# Fitting a minibinder to a YbaB/EbfC family protein

The target is a YbaB/EbfC family nucleoid-associated protein from Glycomyces.

Target sequence: MTTPDPAALRQTLGRVLDPAAARERLEERKAKFERMAEQTQQMAEQMKQLSVILTDPNGIVTVAVDSTGGLSAIELSARIQRMHPEFVSRTIMETIAEAKLRIVEQTQEVIAATVGADSETGKAVAASLRERLAADMEDRPQ

Starting minibinder sequence: MDELDELLKDDPAAIIARPFLKVFRKFYRENKKEIREVGRYARINDPEEFREAYGEMLEILRDMKKSALKQFRKILRQARRDRRRRRRR

Folding the sequences together gives this model.
Amino acid sequence: MTTPDPAALRQTLGRVLDPAAARERLEERKAKFERMAEQTQQMAEQMKQLSVILTDPNGIVTVAVDSTGGLSAIELSARIQRMHPEFVSRTIMETIAEAKLRIVEQTQEVIAATVGADSETGKAVAASLRERLAADMEDRPQ
Amino acid sequence: MDELDELLKDDPAAIIARPFLKVFRKFYRENKKEIREVGRYARINDPEEFREAYGEMLEILRDMKKSALKQFRKILRQARRDRRRRRRR
């Protein structure tokens, strides 16, 4: 009859529950999280600075849209005085819609450049943007 | 963290801040489970090495929570400054 070797028992327990390895895994995960937190702050700073300024193809409307999708400026050419109001209204709406599409694209580029498009943070931010803009884009396509 | 969620539910800055908190909360829960196992083993079997690791892992987790809150507050301060500037214009 033999008793188990104490060193062998300790090594078996160490494979299942190794306190030094568990601490090191947590330190590694902490470092990874801190890098992602820094990248998230960079994303926030870059998104704050985003703005799309867009002029329609006919040169009569210029709009500015910020990273929230909000319209921050609109300027109209004096040429609108010789145009039908319905055409001007349609041009304004089309120019705003195009500017919103471009701000989404720029936001996705910022995500990719900072936290990464495939990161959990990047996917979650992209999903939040899609949800926010779906409320604006629930107009039926005509 | 729950108080901050309530403040942010209608804030445009939530586009960035809520996903960040969601990722941190998932990370925190997953690692807290492993820390609890190390602590349980130390209490039952009383090996010094497990007790020391448990204490250190709790400190690491506490530091991460402080860091996450600090970063979240930075995002909030930026959002509040942006809202003030828009209202003045």

All structures and binding outcomes described here are computational predictions, and none has been measured.

## Binder helix 2 and its neighbours

Round 1 makes P19D+V38Y in helix 2 of the binder, and with this pair, predicted binding improves greatly. D19 keeps the proline's contacts with target A124 and V125 and adds a hydrogen bond to target S128, which a proline side chain cannot form. Binder V38 only grazes target L17 and A22, whereas the larger Y38 rests against L17.

Elsewhere, binder P12 settles against target M47 and S67, and the backbone of binder D10 bonds to target R132. Some contacts go, including the salt bridge from binder R86 to target D66. Both the new hydrogen bonding and the fuller packing may help, but the mutations cannot be credited separately. This variant becomes the template, the best design so far, on which new mutations are made and judged.

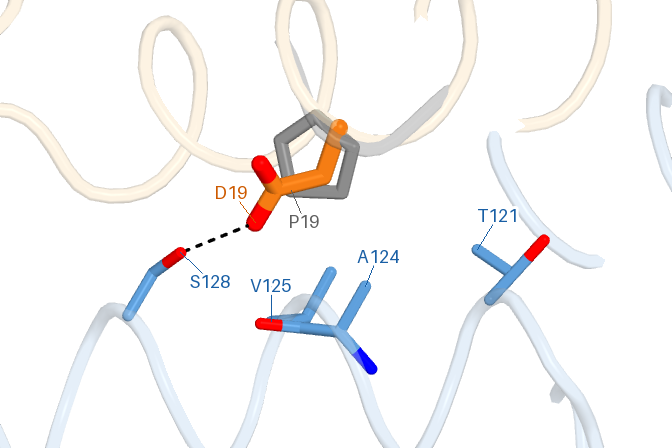
Binder P19D beside target T121, A124, V125 and S128, with the old side chain gray, the new one orange and the target residues blue. The close-ups each come from a single predicted structure, whose polar contacts are dashed; some don't hold up in repeat predictions, and the text doesn't count them.

Round 2 tries I16A+R18F, also in helix 2. Where these mutations are made, modelled affinity is preserved. Binder I16 lies against target M43, A44, M47 and V125, of which alanine reaches only V125. F18 gives up the arginine's hydrogen bond to target S128 and finds no lasting partner. A new contact between binder A13 and target A44 may compensate a little, but the contacts do not explain why the losses are tolerated. The template is unchanged.

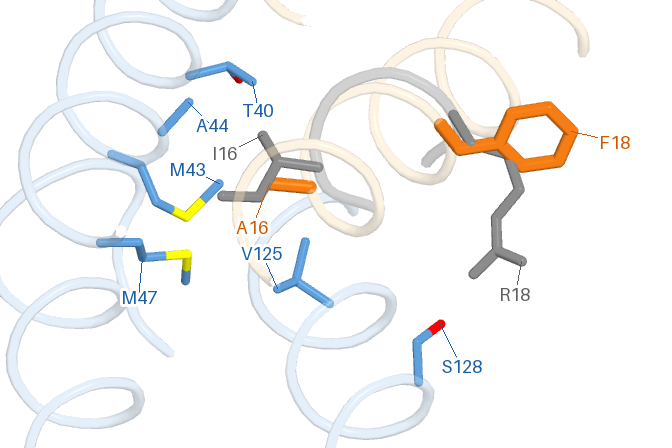
Binder I16A+R18F with target T40, M43, A44, M47, V125 and S128.

In round 3, variant F27N is predicted to be affinity-enhancing. The phenylalanine, in helix 2, leans on target R29 and F33, while the asparagine instead forms a hydrogen bond with target E120. An amide is a good donor to a carboxylate, which may be why the smaller residue suits this site. Adjustments elsewhere could also matter: binder I35 gains contact with target L26, although binder R18 loses its bond to target S128. F27N joins the template.

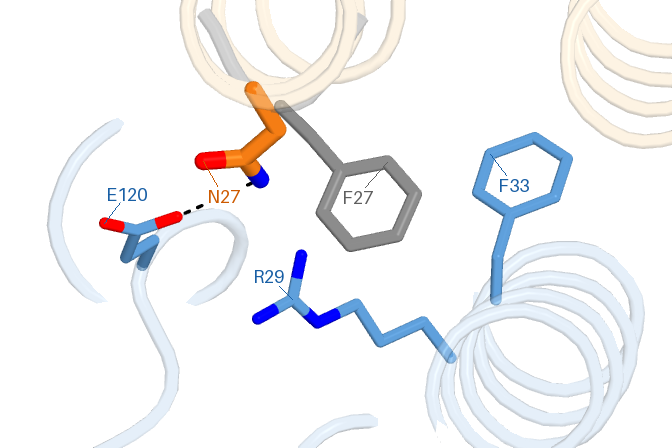
Binder F27N among target R29, F33 and E120.

## Binder helices 1 and 3

Round 4 introduces D10R+Q71L. If both are made, the binder is expected to bind the target better. In helix 1, R10 keeps the backbone hydrogen bond and packing that D10 has with target R132. It adds a salt bridge to target D136 and a hydrogen bond to the backbone of target T68, which plausibly outweigh placing a positive charge near R132.

In helix 3, L71 loses the glutamine's hydrogen bond to target Q41 but extends its packing from target A37 to T40 and Q41. The methyl and methylene groups of these residues offer a reasonable seat for leucine. Either mutation could account for the gain, and both enter the template.

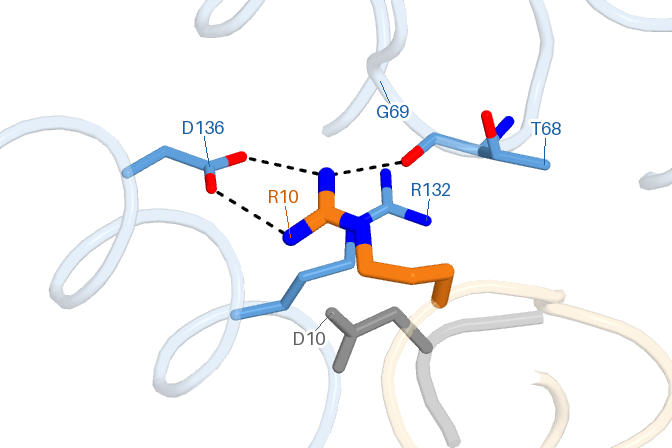
Binder D10R with target T68, G69, R132 and D136.

Round 5 places P47Y near the start of helix 3, and the computed interaction is undisturbed by it. Neither proline nor tyrosine holds a lasting contact with the target, so the added aromatic surface apparently goes unused. The mutation is not carried forward.

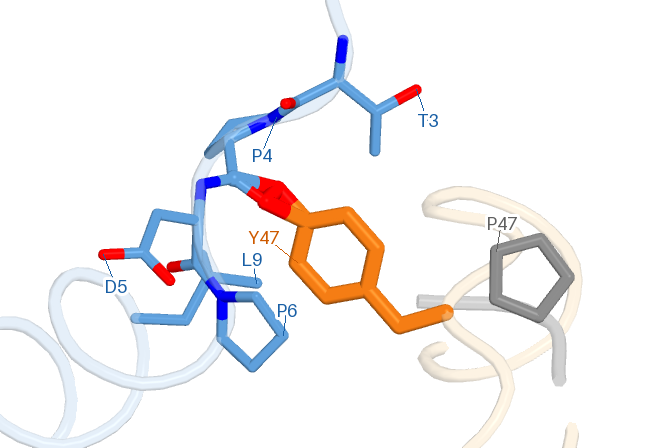
Binder P47Y with target T3, P4, D5, P6 and L9.

## Around target R29, K30 and K48

Round 6 tests E30R+S67T, which, per the model, probably leaves recognition of the target intact. In helix 2, binder E30 has no regular partner, and its replacement brings a positive charge close to target R29. In helix 3, binder T67 touches target F33 just as the serine does. The salt bridge between binder K26 and target E120 disappears without an evident net cost. Neither mutation is kept.

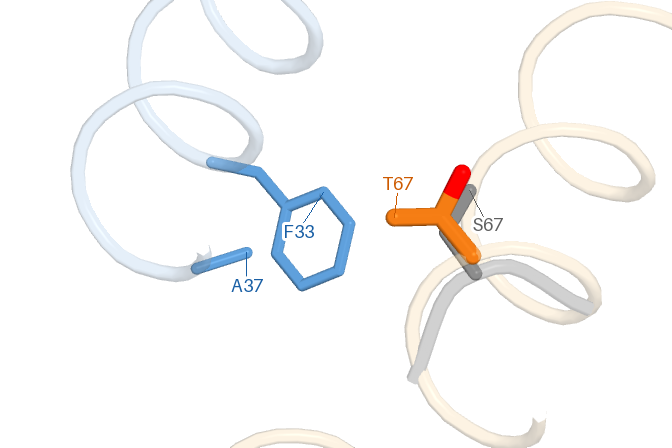
Binder S67T beside target F33 and A37.

Round 7 makes D82Q+R88A near the end of helix 3, and with these mutations, predicted binding holds steady. Binder D82 forms a salt bridge with target K48, while Q82 lies along that lysine and hydrogen-bonds to its backbone. One way of holding the lysine may substitute for the other. Binder position 88 has no persistent target contact as either residue. The template stays as it is.

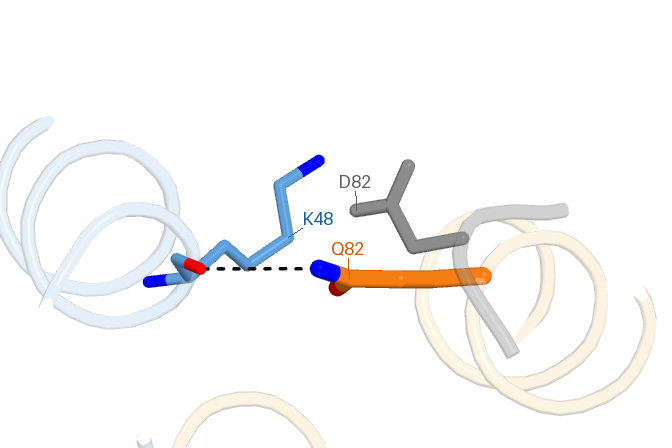
Binder D82Q next to target K48.

Round 8 turns to N45Y, at the end of helix 2. Where it is made, the binder's computed affinity is essentially unchanged. The asparagine has no stable contact, and the tyrosine merely brushes target L9 and L13. An aromatic ring is chemically compatible with leucines, but so light a touch probably buries too little surface to matter. N45 is retained.

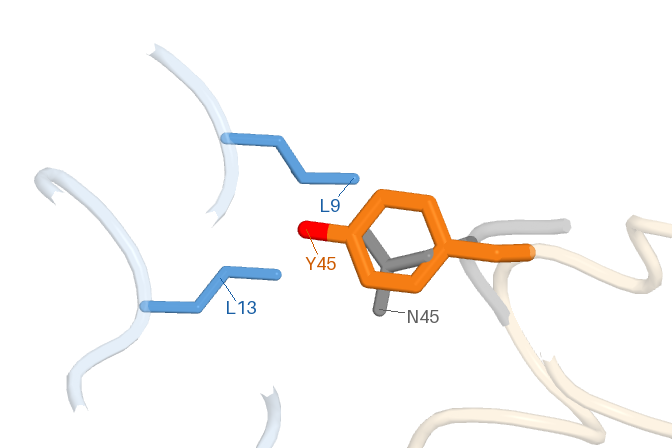
Binder N45Y with target L9 and L13.

In round 9, variant D63E is modelled as affinity-preserving. The aspartate in helix 3 forms a salt bridge with target K30, whereas the longer glutamate only skims it. Keeping a charge thus need not keep an ion pair. This one may contribute little, as is common where water competes for both partners. The template keeps D63.

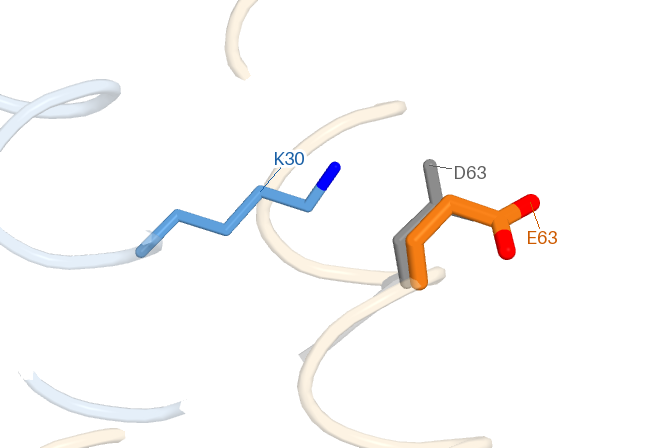
Binder D63E beside target K30.

Round 10 tries Q78S, further along helix 3. If it is made, the binder is predicted to bind about equally well. The glutamine makes only glancing contact with target K48, and the serine hydroxyl forms a hydrogen bond to it. The new bond may do no more than replace bonds to water, and the mutation is set aside.

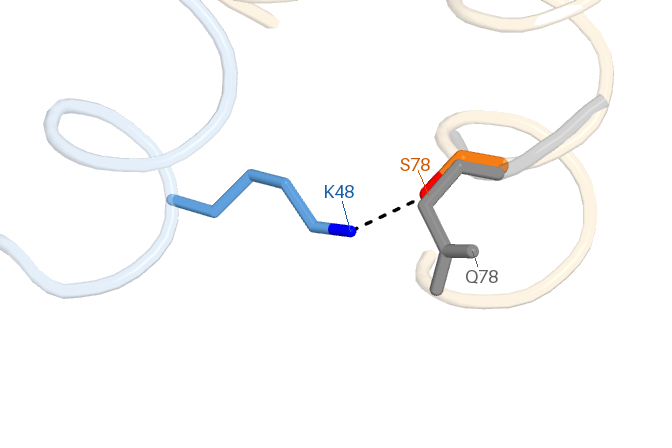
Binder Q78S beside target K48.

## The target helix from P19 to Q41

Round 11 combines A68I+L71R in helix 3. Per the model, the pair probably impairs recognition of the target. I68 contacts target F33, as the alanine does. R71 still lies against target A37 and Q41 and hydrogen-bonds to Q41, but it loses the leucine's contact with target T40. Binder N27 also loses its bond to target E120, and binder D63 its salt bridge to target K30.

A charged side chain may fit the leucine's seat poorly, or the bulkier I68 may displace its neighbours. The round cannot distinguish these causes, and both mutations are dropped.

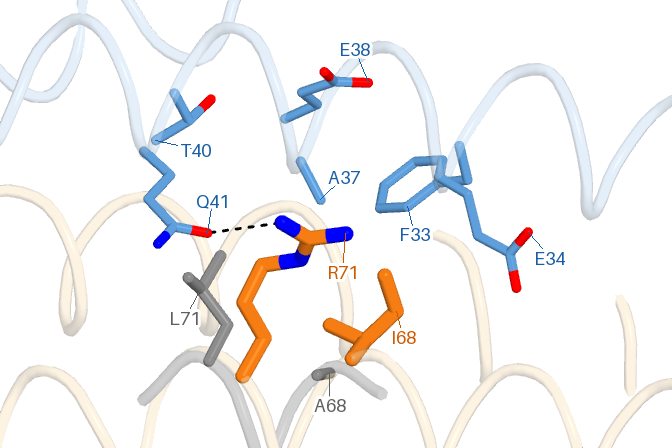
Binder A68I+L71R with target F33, E34, A37, E38, T40 and Q41.

Round 12 makes E49A+D63E, both in helix 3, and with them, modelled binding stays level. A49 touches target P19 as the glutamate does, suggesting that this contact needs no carboxylate. E63 again trades the salt bridge with target K30 for a faint touch. Binder F50 loses target P19, while binder Y41 gains target V16. The template is unchanged.

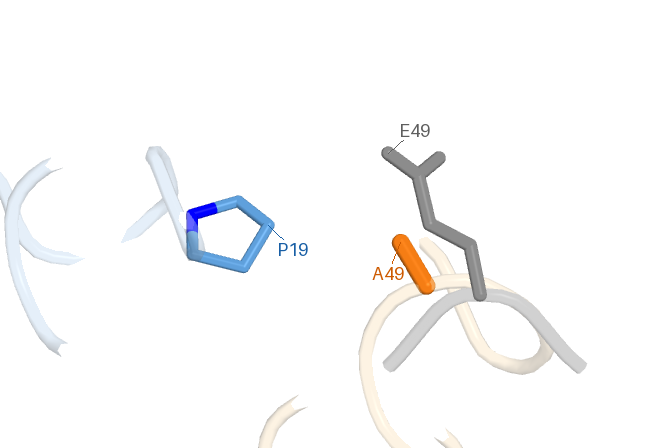
Binder E49A next to target P19.

Round 13 tests E34D+A53K. Where both are made, predicted affinity is maintained. In helix 2, the shorter D34 still forms a salt bridge with target R29. In helix 3, K53 gives up the alanine's contact with target P19 and sits near the like charge of target R23, while binder E56 loses its salt bridge to that arginine. These changes look unfavourable, and the contacts do not explain the even result. Neither mutation is adopted.

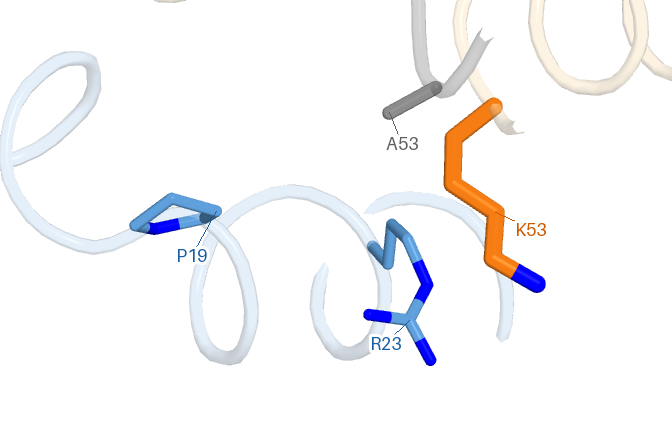
Binder A53K with target P19 and R23.

In round 14, variant Y41L+E56Q is computed to be affinity-preserving. L41, in helix 2, keeps the tyrosine's contact with target L17 and also meets target L13, so an aliphatic side chain seems adequate there. Q56, in helix 3, still lies against target R23 but lacks the charge for a salt bridge. The effects may each be small or may cancel, and the template stands.

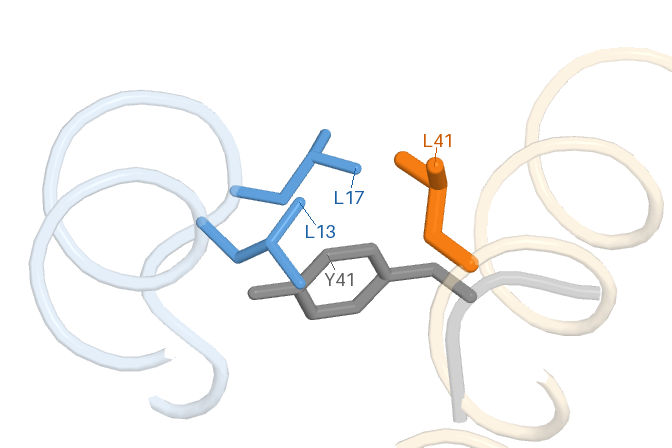
Binder Y41L beside target L13 and L17.

## The surface around target A37 and T40

Round 15 introduces V23A+L71F. If this pair is made, the binder is expected to bind far worse. In the template, V23 in helix 2 rests on target E120, and L71 in helix 3 on target A37, T40 and Q41. The variant cannot be placed reliably on the target, so its new contacts are unknown. A rigid ring may crowd the leucine's site, or alanine may remove needed support, but both ideas are conjecture. The pair is discarded.

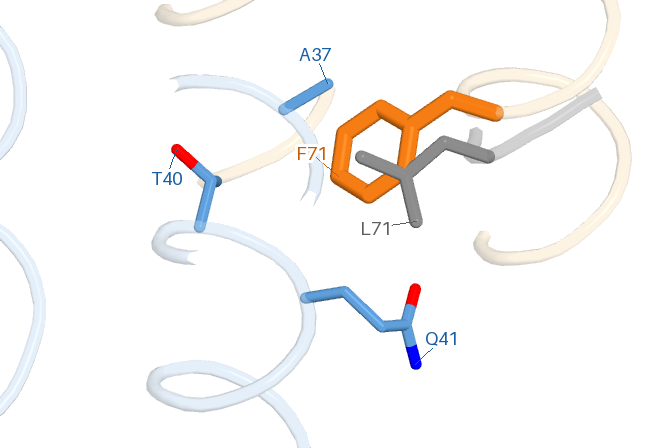
Binder L71F with target A37, T40 and Q41.

Round 16 makes F20M+D82G, and owing to these mutations, the predicted interaction is severely undermined. Binder F20, in helix 2, spans target F33, A37 and T40, whereas methionine holds only T40. G82 loses the salt bridge to target K48, and glycine generally makes a helix less stable. Binder R10 also loses its links to target T68 and D136.

Loss of the broad aromatic face is a plausible cause, since round 7 gives up the same K48 salt bridge without harm. However, Q82 still contacts that lysine and G82 does not, so the glycine may share the blame. Neither mutation is kept.

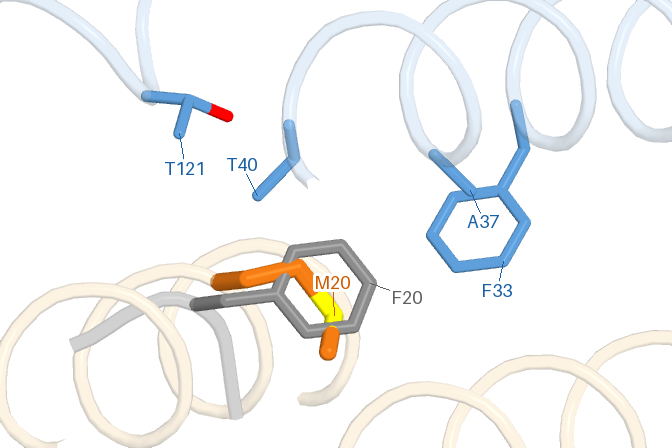
Binder F20M among target F33, A37, T40 and T121.

## Around target P19, L26 and R29

Round 17 tests E49A alone, which, per the model, probably leaves recognition intact. As in round 12, the alanine in helix 3 keeps contact with target P19 while binder F50 loses it. Binder Y38 gains contact with target V16. The acidic group at binder position 49 appears dispensable, but removing it brings no advantage, and the template keeps E49.

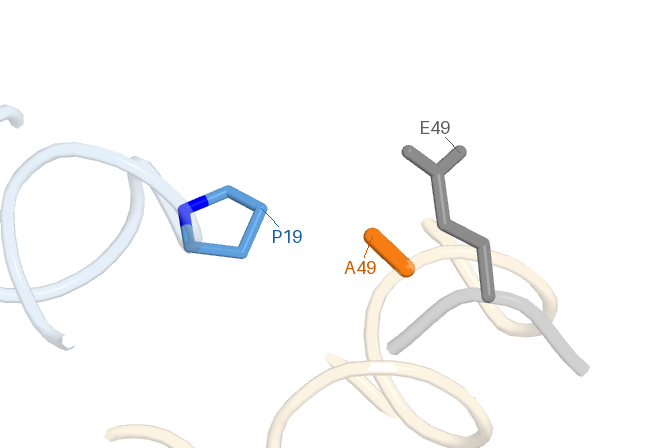
Binder E49A beside target P19.

Round 18 pairs N31D+E49A, and with them, predicted binding holds steady. In helix 2, binder N31 leans on target L26 and hydrogen-bonds to target R29. D31 exchanges these contacts for a salt bridge to R29, while A49 again touches target P19. Because E49A alone is neutral, the exchange at binder position 31 seems roughly even. The pair is not carried forward.

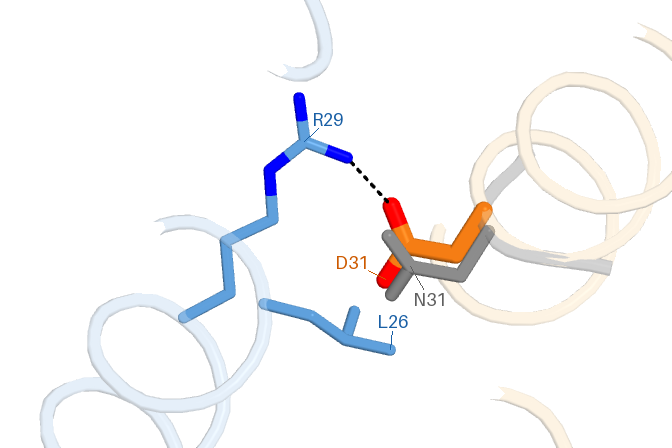
Binder N31D with target L26 and R29.

## What the target asks of a binder

The best design is the template from round 4, carrying D10R+P19D+F27N+V38Y+Q71L. It has a confidently modelled interface and is predicted to bind far better than the starting design.

Final sequence: MDELDELLKRDPAAIIARDFLKVFRKNYRENKKEIREYGRYARINDPEEFREAYGEMLEILRDMKKSALKLFRKILRQARRDRRRRRRR

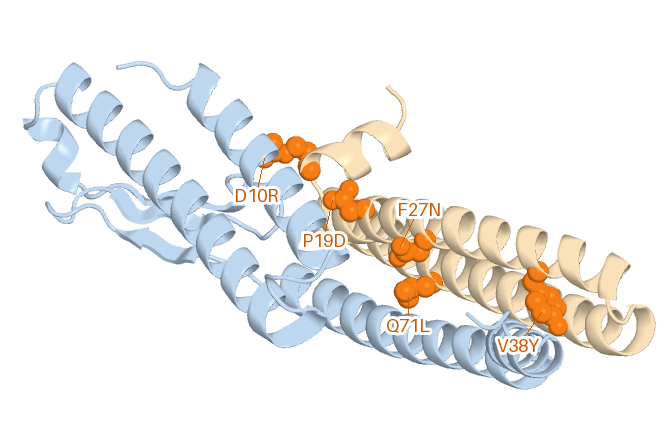
The whole final complex, with the target pale blue, the binder pale orange and the side chains that differ from the start as orange spheres.

The predictions favor a closely fitted hydrophobic face along the target helix that bears F33. Binder F20, F24, M64 and A68 gather around that residue, and binder L71 covers target A37, T40 and Q41. Binder I35, M57 and I60 continue the face over target L26, while Y38 and Y41 meet target A22 and L17, respectively.

Toward the target's C-terminal part, they favor polar side chains with specific partners: an amide at binder position 27 for target E120, a hydrogen-bond acceptor at 19 for target S128, and a long cation at 10 for target D136 and the T68 backbone. Of the retained mutations, only F27N is tested alone, so support for the others comes from pairs.

The predictions give little reason to add aromatic residues at binder positions 45 and 47, or to fine-tune polar residues at 49, 63 and 78. They argue against disturbing the surface facing target A37 and T40. Variants that replace binder F20 with methionine, or L71 with arginine or phenylalanine, are all predicted to bind more weakly, although each carries another mutation. Phenylalanine at 20 and leucine at 71 are the best-supported choices, and the accompanying V23A, A68I and D82G also deserve caution.